# A nanobody against a DUF4258 domain-containing protein

The site on this DUF4258 domain-containing protein from Pseudomonadota posed a problem of mixed chemistry. Its strands offered aliphatic and aromatic side chains, while the adjoining helices and loops carried amides, histidines and charges of both signs. A binder had to cover nonpolar surface without leaving polar groups buried and unpaired.

Target sequence: MNITHHGELRQQQRGIPSAIVDLVLTYGSRVYDNQGGVTKYLDRRSRKAIERDKGREFVKRYSNQMNVYVVQSAIDGRVITCGHRHTRINRH

Starting nanobody: QVQLQESGGGLVQPGGSLRLSCAASGTRLRINAMGWYRQAPGKERELVASINPLGETKYAESVEGRFTISRDNVKNTLYLQMNSLKPEDTAMYYCRDDTMDSWGQGTQVTVSS

Predicted starting complex, target first:
């Protein structure tokens, strides 16, 4: 896991296992901002790829911990922060 | 150094509207989880609305459908549009950068019956 000291500031990120952060970094879909950050998260495509590589039981076992996001620096790839997605997704 | 400054509070009649603003410096709203909190006299501070880096929002049940959180990443400003205000919404409203655990000083909203 490539987490900076800044990545340890949020209470929510401390509750997210490093293995889950690694899954998001490896398989996550990305949303760009214009200010040097990339936000990654696991969507349906991501979960299918994880299932292909690690098996169906892995995805089933850890599905409740996969509803997270990771903010990563677009410049050096370091994790800036992570957090939990909302259980009811309100997209704008 | 993160600094958050709220504005837009005031005295309003029931049924009225207000728009709160939170100007941020020393932090980037786009990459942080941000929220509005409120505290009425004698009550605990409670979450009103939050928005995360994915743009996902969450609202307290008491304000859902009436309040809207949004952000302007160019101006680095967080907003709370408050419609259909009720006396129960009277409180000091605080902007918080949940990622950096930083608070503004608050802006008073008073809804007089």
């Amino acid at each position: 896991m490539n987490i900076t000291h800044h990545g340890e500031l949020r209470q929510q990120q401390r509750g997210i296992p490093s293995a889950i952060v690694d899954l998001v970094l490896t398989y996550g879909s990305r949303v760009y901002d214009n200010q040097g950050g990339v936000t990654k998260y696991l969507d349906r495509r991501s979960r299918k790829a994880i299932e292909r590589d690690k098996g169906r039981e892995f995805v089933k076992r850890y599905s409740n911990q996969m509803n997270v996001y990771v903010v990563q620096s677009a410049i050096d790839g370091r994790v800036i922060t992570c957090g939990h997605r909302h259980t009811r997704i309100n997209r704008h | 150094q993160v600094q958050l400054q709220e504005s837009g509070g005031g005295l309003v009649q029931p049924g009225g509207s207000l728009r709160l603003s939170c100007a941020a410096s020393g932090t980037r709203l786009r990459i942080n989880a941000m929220g509005w909190y409120r505290q009425a006299p004698g009550k605990e501070r409670e979450l009103v609305a939050s928005i995360n880096p994915l743009g996902e929002t969450k609202y307290a049940e008491s304000v859902e459908g009436r309040f809207t959180i949004s952000r302007d990443n160019v101006k680095n400003t967080l907003y709370l549009q408050m419609n259909s205000l009720k006396p129960e919404d009277t409180a000091m409203y605080y902007c918080r950068d949940d990622t950096m655990d930083s608070w503004g000083q608050g802006t008073q909203v008073t809804v007089s019956s």

All structures and changes in binding described here were computed, not measured. Residues are numbered sequentially along each chain, without an antibody numbering scheme.

At the start, the binder's I31, N52, P53 and L54 covered the target's strands, and its R30 lay against target D33. Binder E56 and K58 reached the loop around target H86, while T99 and M100 in CDR3 met a helix. Each design below was built on the running best and compared with it.

## CDR2 and the helix contact

Design 1 was E56S/T99S. Binder E56 had formed a salt bridge with target R85 and a hydrogen bond to the H86 backbone, while T99 had rested on target R10. The pair was predicted to be damaging, and no reliable pose emerged. Serine cannot supply the charge for that salt bridge, which may explain part of the loss.

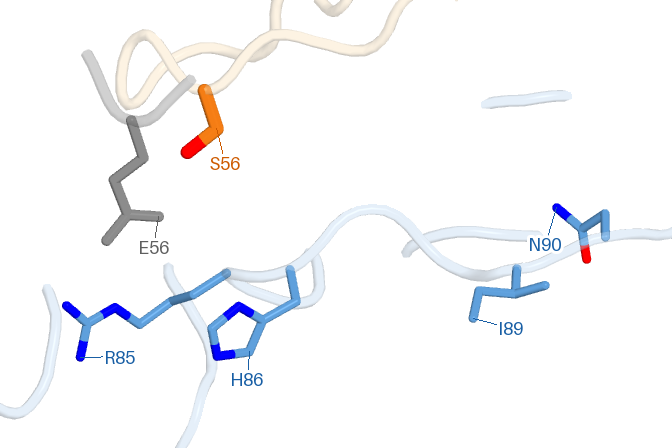
E56S near target R85 and H86, with the old side chain in gray, the new one in orange and target residues in blue. The close-ups each come from a single predicted structure, whose polar contacts are dashed; the description keeps to bonds found in a majority of the models.

Design 2, N52A/T99F, replaced the binder residues lying against target Y69 and R10, respectively. The calculation disfavored it and could not place the binder with confidence. Either the lost amide or the added ring could have been responsible.

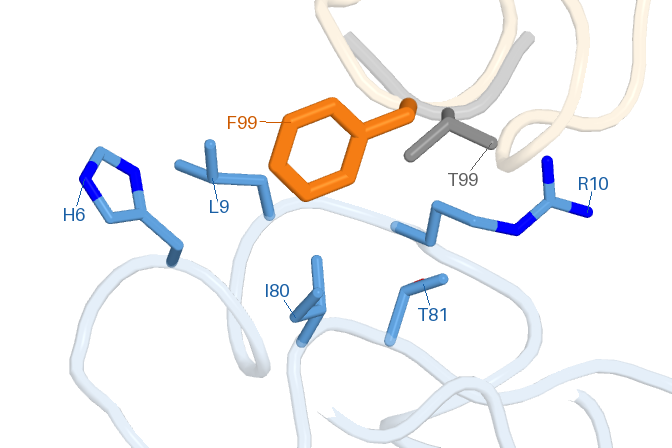
T99F laid onto the earlier pose, near target L9, R10 and I80.

## The strand face and its borders

Design 3 combined I31W/A33Y/K58S. Binder I31 had contacted target V71, A33 had grazed Y69, and K58 had leaned on H86. This set was predicted to be strongly advantageous and became the running best.

In a shifted pose, W31 covered target G37, V71 and I80 and hydrogen-bonded to D33. Binder Y33 met target Q12, Y69 and T87, bonding to the T87 backbone. S58 only brushed the target, but framework L47 gained target I89. Binder N52 traded target Y69 for a bond to the R85 backbone, and E56 lost H86. Aromatics with polar groups plausibly suited this mixed surface, though no replacement was tested alone.

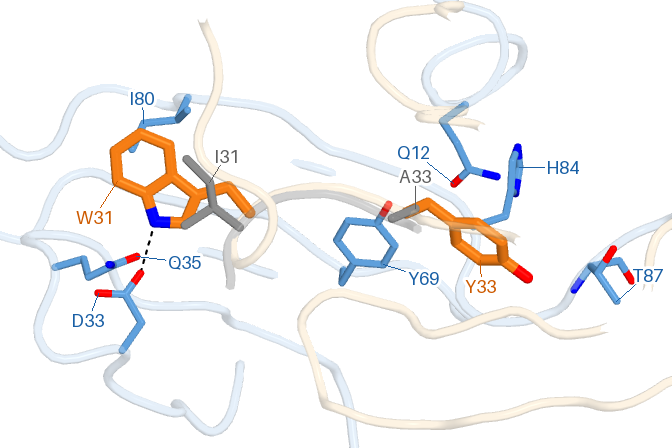
I31W and A33Y among target Q12, D33, Y69, I80 and T87.

Design 4 introduced W31Q/P53T/L54N. Beside the tryptophan's patch, binder P53 had sat on target Y69 and V71, and L54 on T39, Y41, Y69 and R85. The calculation heavily disfavored the design, leaving its pose uncertain. Polar side chains probably made poor cover for these largely nonpolar surfaces.

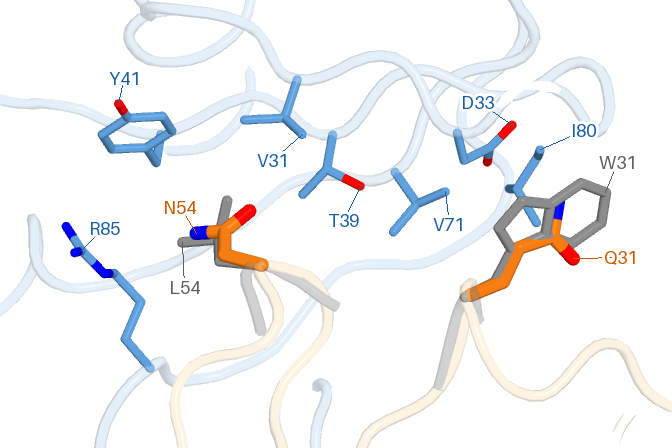
W31Q and L54N laid onto the earlier pose, with target D33, Y41, V71, I80 and R85.

In design 5, Y33I/P53I/L54E, the same CDR2 pair changed along with the tyrosine that spanned target Q12, Y69 and T87. The prediction was severely damaging, with no dependable pose. Isoleucine lacks tyrosine's reach and hydroxyl, and burying a glutamate against the target's rings may have been costly despite nearby R85.

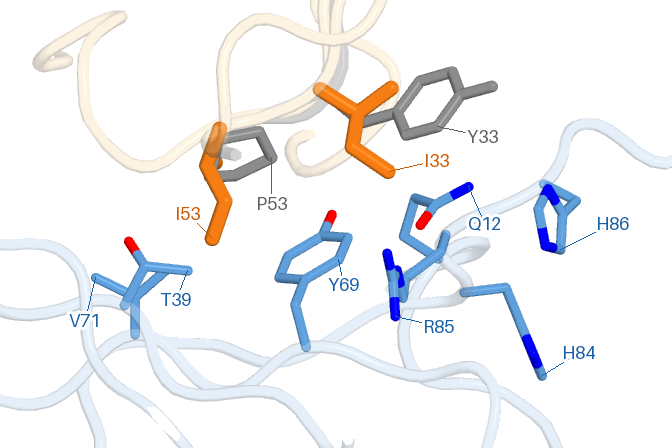
Y33I and P53I laid onto the earlier pose, near target Q12, Y69 and V71.

Design 6 was W31F/Y59F. Binder W31 had joined target D33 to the nonpolar patch, whereas Y59 had no steady partner. This pair was strongly disfavored. F31 retained target V71 and I80 but lost G37 and the D33 hydrogen bond. Binder R30 gained a salt bridge to D33 and contacts with Q35, apparently without compensating. The indole's breadth and NH group both seemed useful.

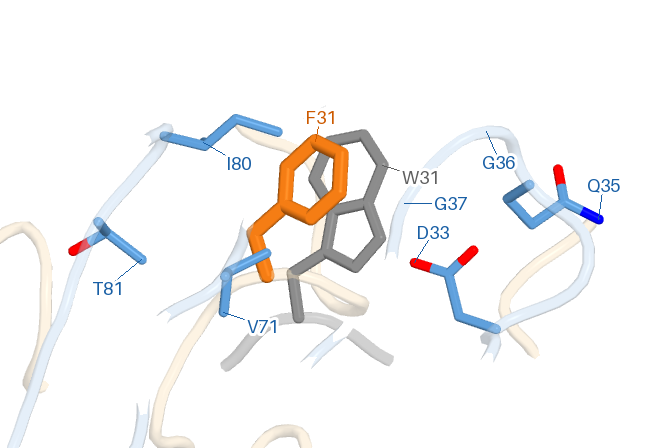
W31F beside target D33, G37, V71 and I80.

## CDR1 and the Q35 loop

Design 7 made the replacements R28I/N32Q. Binder R28 had only skimmed target Q35, and N32 had made no lasting contact. The calculation favored the pair, which became the running best. As the pose moved, I28 settled against Q35, Q32 remained free, and binder Y33 lost its bond to the target T87 backbone. A compact nonpolar side chain may have fitted against glutamine's methylenes better than a flexible arginine.

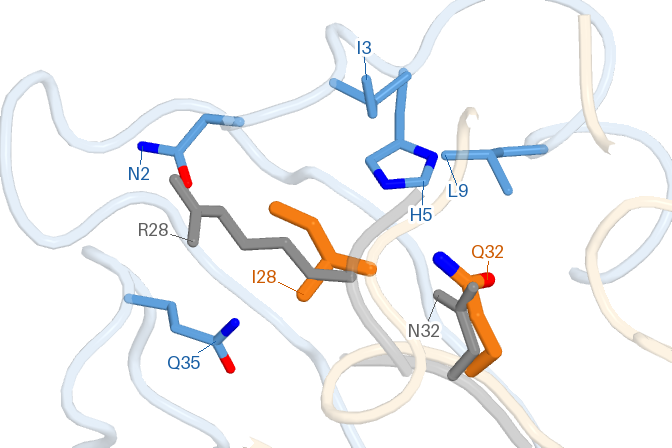
R28I and N32Q near target N2, I3 and Q35.

Design 8, I28N/W31I, altered that Q35 contact together with the tryptophan over target V71 and I80. It was predicted to be highly damaging. N28 merely brushed target Q35, and I31 made only a faint contact with D33. The loss of CDR1 packing was the likely cause.

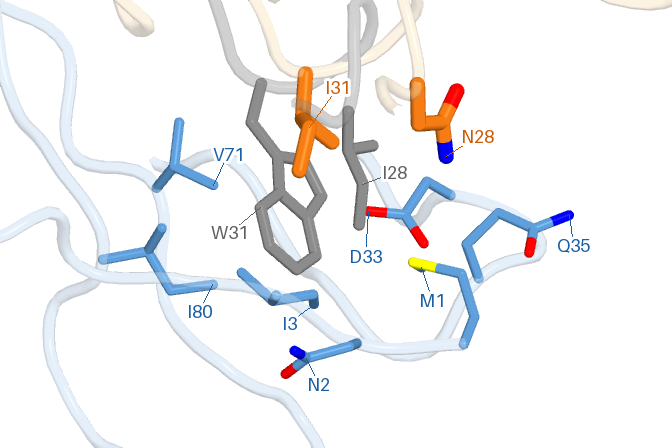
W31I and I28N with target D33, Q35, V71 and I80.

## CDR2 on the strands and the H86 loop

Design 9 paired T27I/P53E. Binder T27 had no regular contact, while P53 had covered target Y69 and V71. A strongly disfavored result followed, without a trustworthy pose. A carboxylate would be poorly solvated on that patch, and losing proline could also have loosened the loop.

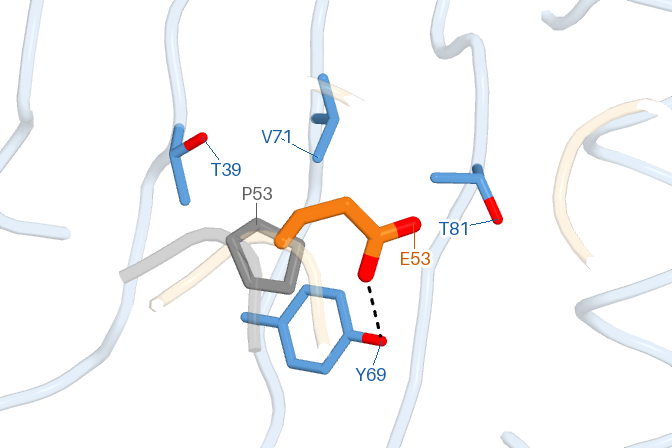
P53E near target T39, Y69 and V71.

Design 10 was P53T/L54M/M100I. Binder P53 and L54 had covered the strands around target Y69, and M100 by then had no steady partner. The calculation disfavored it by a wide margin. In a displaced pose, T53 kept proline's partners, M54 lost target T39, and I100 stayed free. Binder Y33 left target T87, although E56 and S58 gained hydrogen bonds to that loop. The shape of the proline and leucine pair may have mattered more than the added bonds.

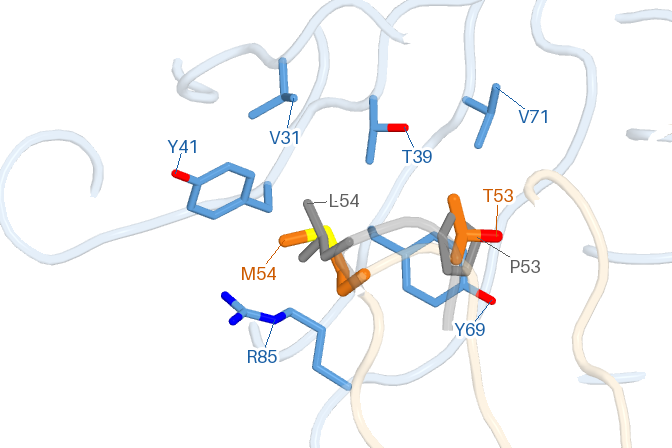
L54M and P53T against target T39, Y41, Y69, V71 and R85.

Design 11 carried S58H/Y59S. Binder S58 had rested on target I89, which Y59 touched lightly. The predicted damage was large. H58 met target H86 instead, and S59 had no stable contact. The pose changed, separating binder L47 from target I89 and Y33 from T87, while E56 gained a bond to the H86 backbone. Histidine may have been too bulky for the earlier arrangement.

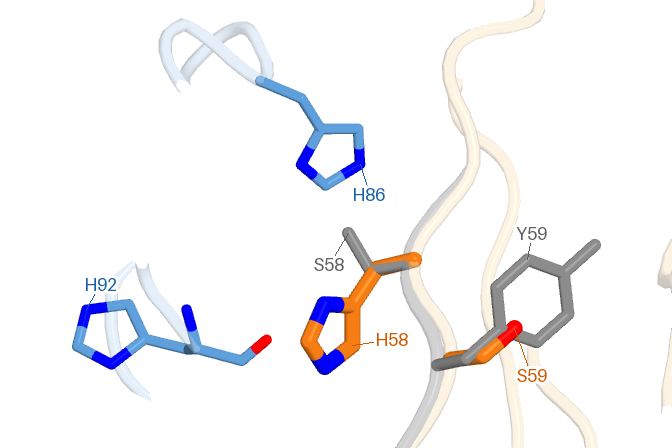
S58H and Y59S near target H86 and H92, with the old binder laid onto the new pose.

Design 12, I28R/S58K, restored starting residues at the contacts with target Q35 and I89. It was sharply disfavored. R28 bonded to the target Q35 backbone, but K58 scarcely reached H86. Binder Y33 and E56 gained bonds to H86 in a shifted pose, yet the packing on target T87 and I89 disappeared. Again, extra hydrogen bonds did not appear to offset lost packing.

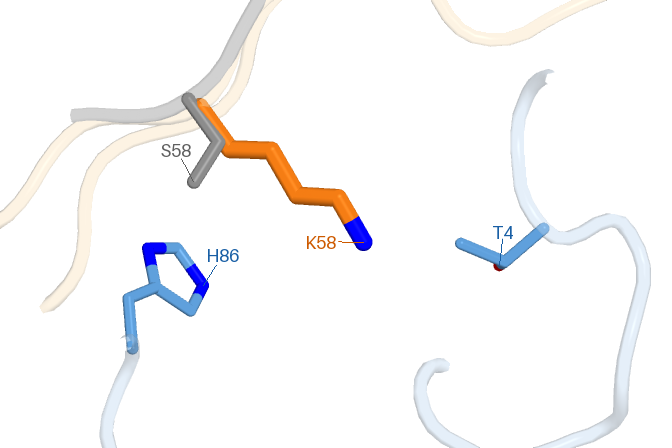
S58K near target T4 and H86, with the old binder laid onto the new pose.

Design 13 combined G26P/S58E/D98P. Binder G26 had no steady contact, S58 had lain on target I89, and D98 had grazed Q12. These replacements were predicted to be damaging. P26 remained free, E58 moved to target H86, and P98 packed against L9 with a backbone bond to H5. The binder shifted, gaining the E56 bond to the H86 backbone but losing its Y33 and L47 contacts with target T87 and I89. A larger residue at 58 was again a plausible cause.

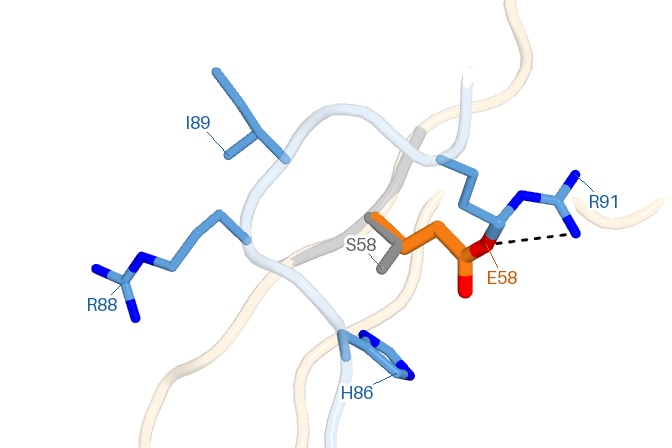
S58E near target H86, R88 and I89, with the old binder laid onto the new pose.

## CDR3 and the interface margins

Design 14, M34V/M100Q, replaced binder methionines that had no consistent target contact. It was predicted to be advantageous and became the running best. Neither new residue engaged the target steadily. Elsewhere, binder W31 added target G36, E56 bonded to the H86 backbone, and Y33 left T87. The contacts did not clearly explain the gain, since that E56 bond had also appeared in disfavored designs.

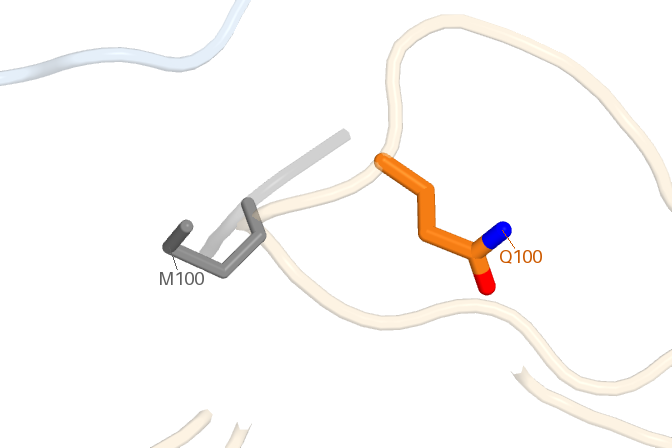
M100Q, with the old binder laid onto the new pose and no target residue close enough to draw.

Design 15 was P53I/D98N. Binder P53 had sat on target Y69 and V71, and D98 had lightly touched L9, Q13 and T81. The calculation strongly disfavored it and gave no credible pose. Isoleucine is nonpolar too, so proline's ring shape or backbone restraint may have been what was missing.

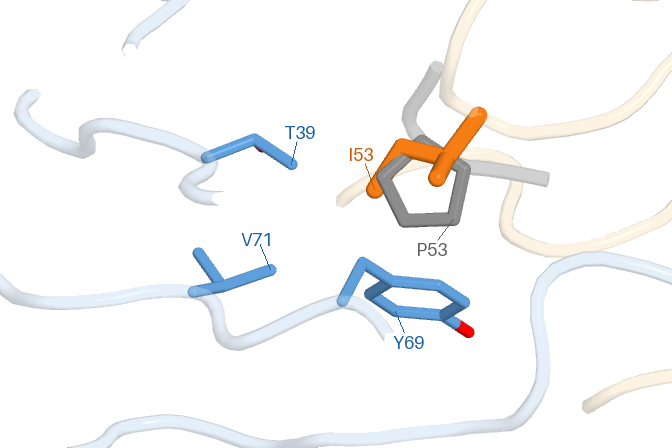
P53I beside target T39, Y69 and V71.

Design 16 tried D98E/D101G, changing those light D98 contacts and the faint one between binder D101 and target H6. The pair was predicted to be tolerated, with essentially no change, and was not carried forward. Neither new residue held a contact, while binder E64 gained a salt bridge to target R91. These aspartates had probably contributed little.

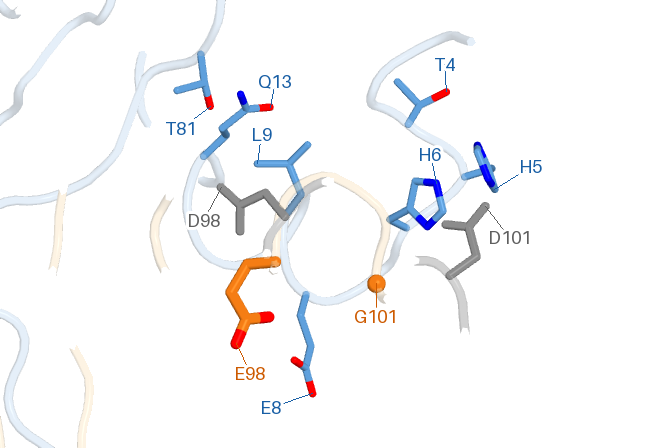
D98E and D101G near target H6, L9, Q13 and T81.

In design 17, S58Y/D98V, the marginal aspartate changed along with the serine that packed against target I89 and bonded to the T87 backbone. The outcome was predicted to be very damaging. Y58 only grazed target H86, and V98 brushed E8 and L9. The pose shifted, bringing binder E56 onto target H86 and D101 onto H5 but taking L47 off I89. Crowding at 58 fitted the earlier pattern.

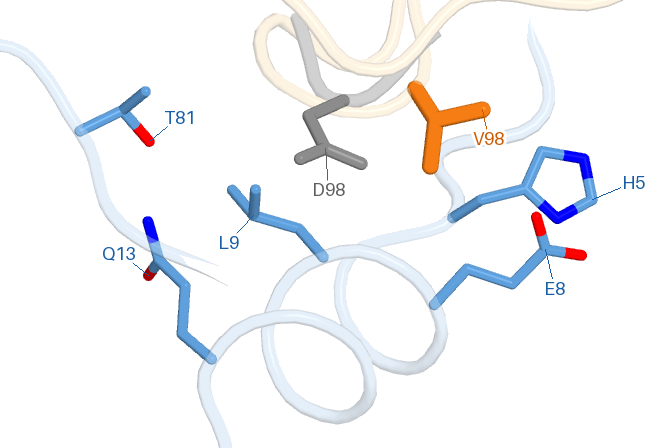
D98V near target E8, L9 and Q13.

Design 18 was Y59R/D97E, at binder positions that had just touched target I89 and L9, respectively. It was disfavored. Neither new side chain found a steady partner, and in the altered pose binder L47 and S58 lost target I89, with S58 also losing its T87 bond. The replacements may have disturbed the loop contact indirectly.

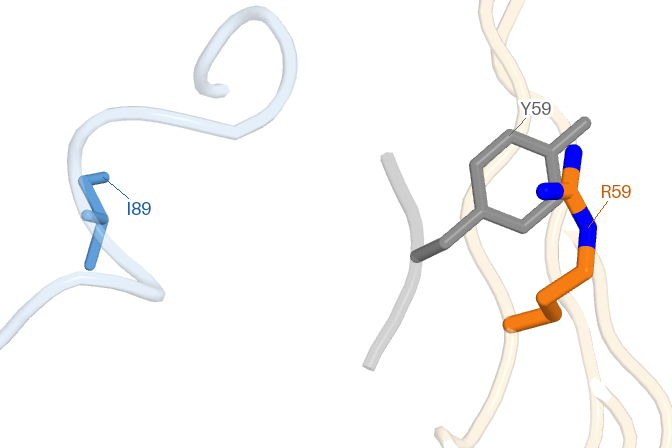
Y59R near target I89.

## What the target wants from a binder

Design 14 was the overall best, carrying R28I/I31W/N32Q/A33Y/M34V/K58S/M100Q. It was strongly favored over the start, and its interface was predicted with confidence.

Final nanobody: QVQLQESGGGLVQPGGSLRLSCAASGTILRWQYVGWYRQAPGKERELVASINPLGETSYAESVEGRFTISRDNVKNTLYLQMNSLKPEDTAMYYCRDDTQDSWGQGTQVTVSS

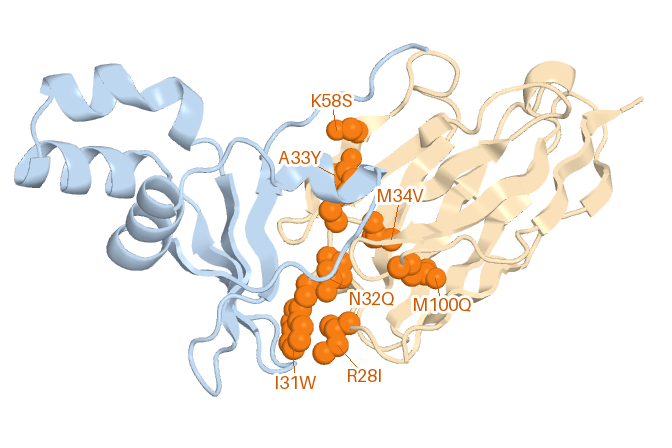
The final complex, with the target in pale blue, the binder in pale orange and side chains that differ from the start as orange spheres.

The predictions favored an interface carried by CDR1 and CDR2. Tryptophan at binder position 31 covered target G36, G37, V71 and I80 while hydrogen-bonding to D33. Proline at 53 and leucine at 54 fitted the surface around target Y69, supported by N52. Around this core, the best design had a compact nonpolar residue at 28 against target Q35, arginine at 30 against D33, tyrosine at 33 against Q12, and an acid at 56 paired with R85. A small serine at 58 bonded to the target T87 backbone and apparently left room for framework L47 to reach I89.

The calculation disfavored every design that replaced W31, P53 or L54, enlarged S58, or gave up the packing on target I89, even when new hydrogen bonds formed. CDR3 made no firm contact in the final model, and some replacements there were tolerated. Because replacements always came in groups, these preferences for individual positions remain inferences.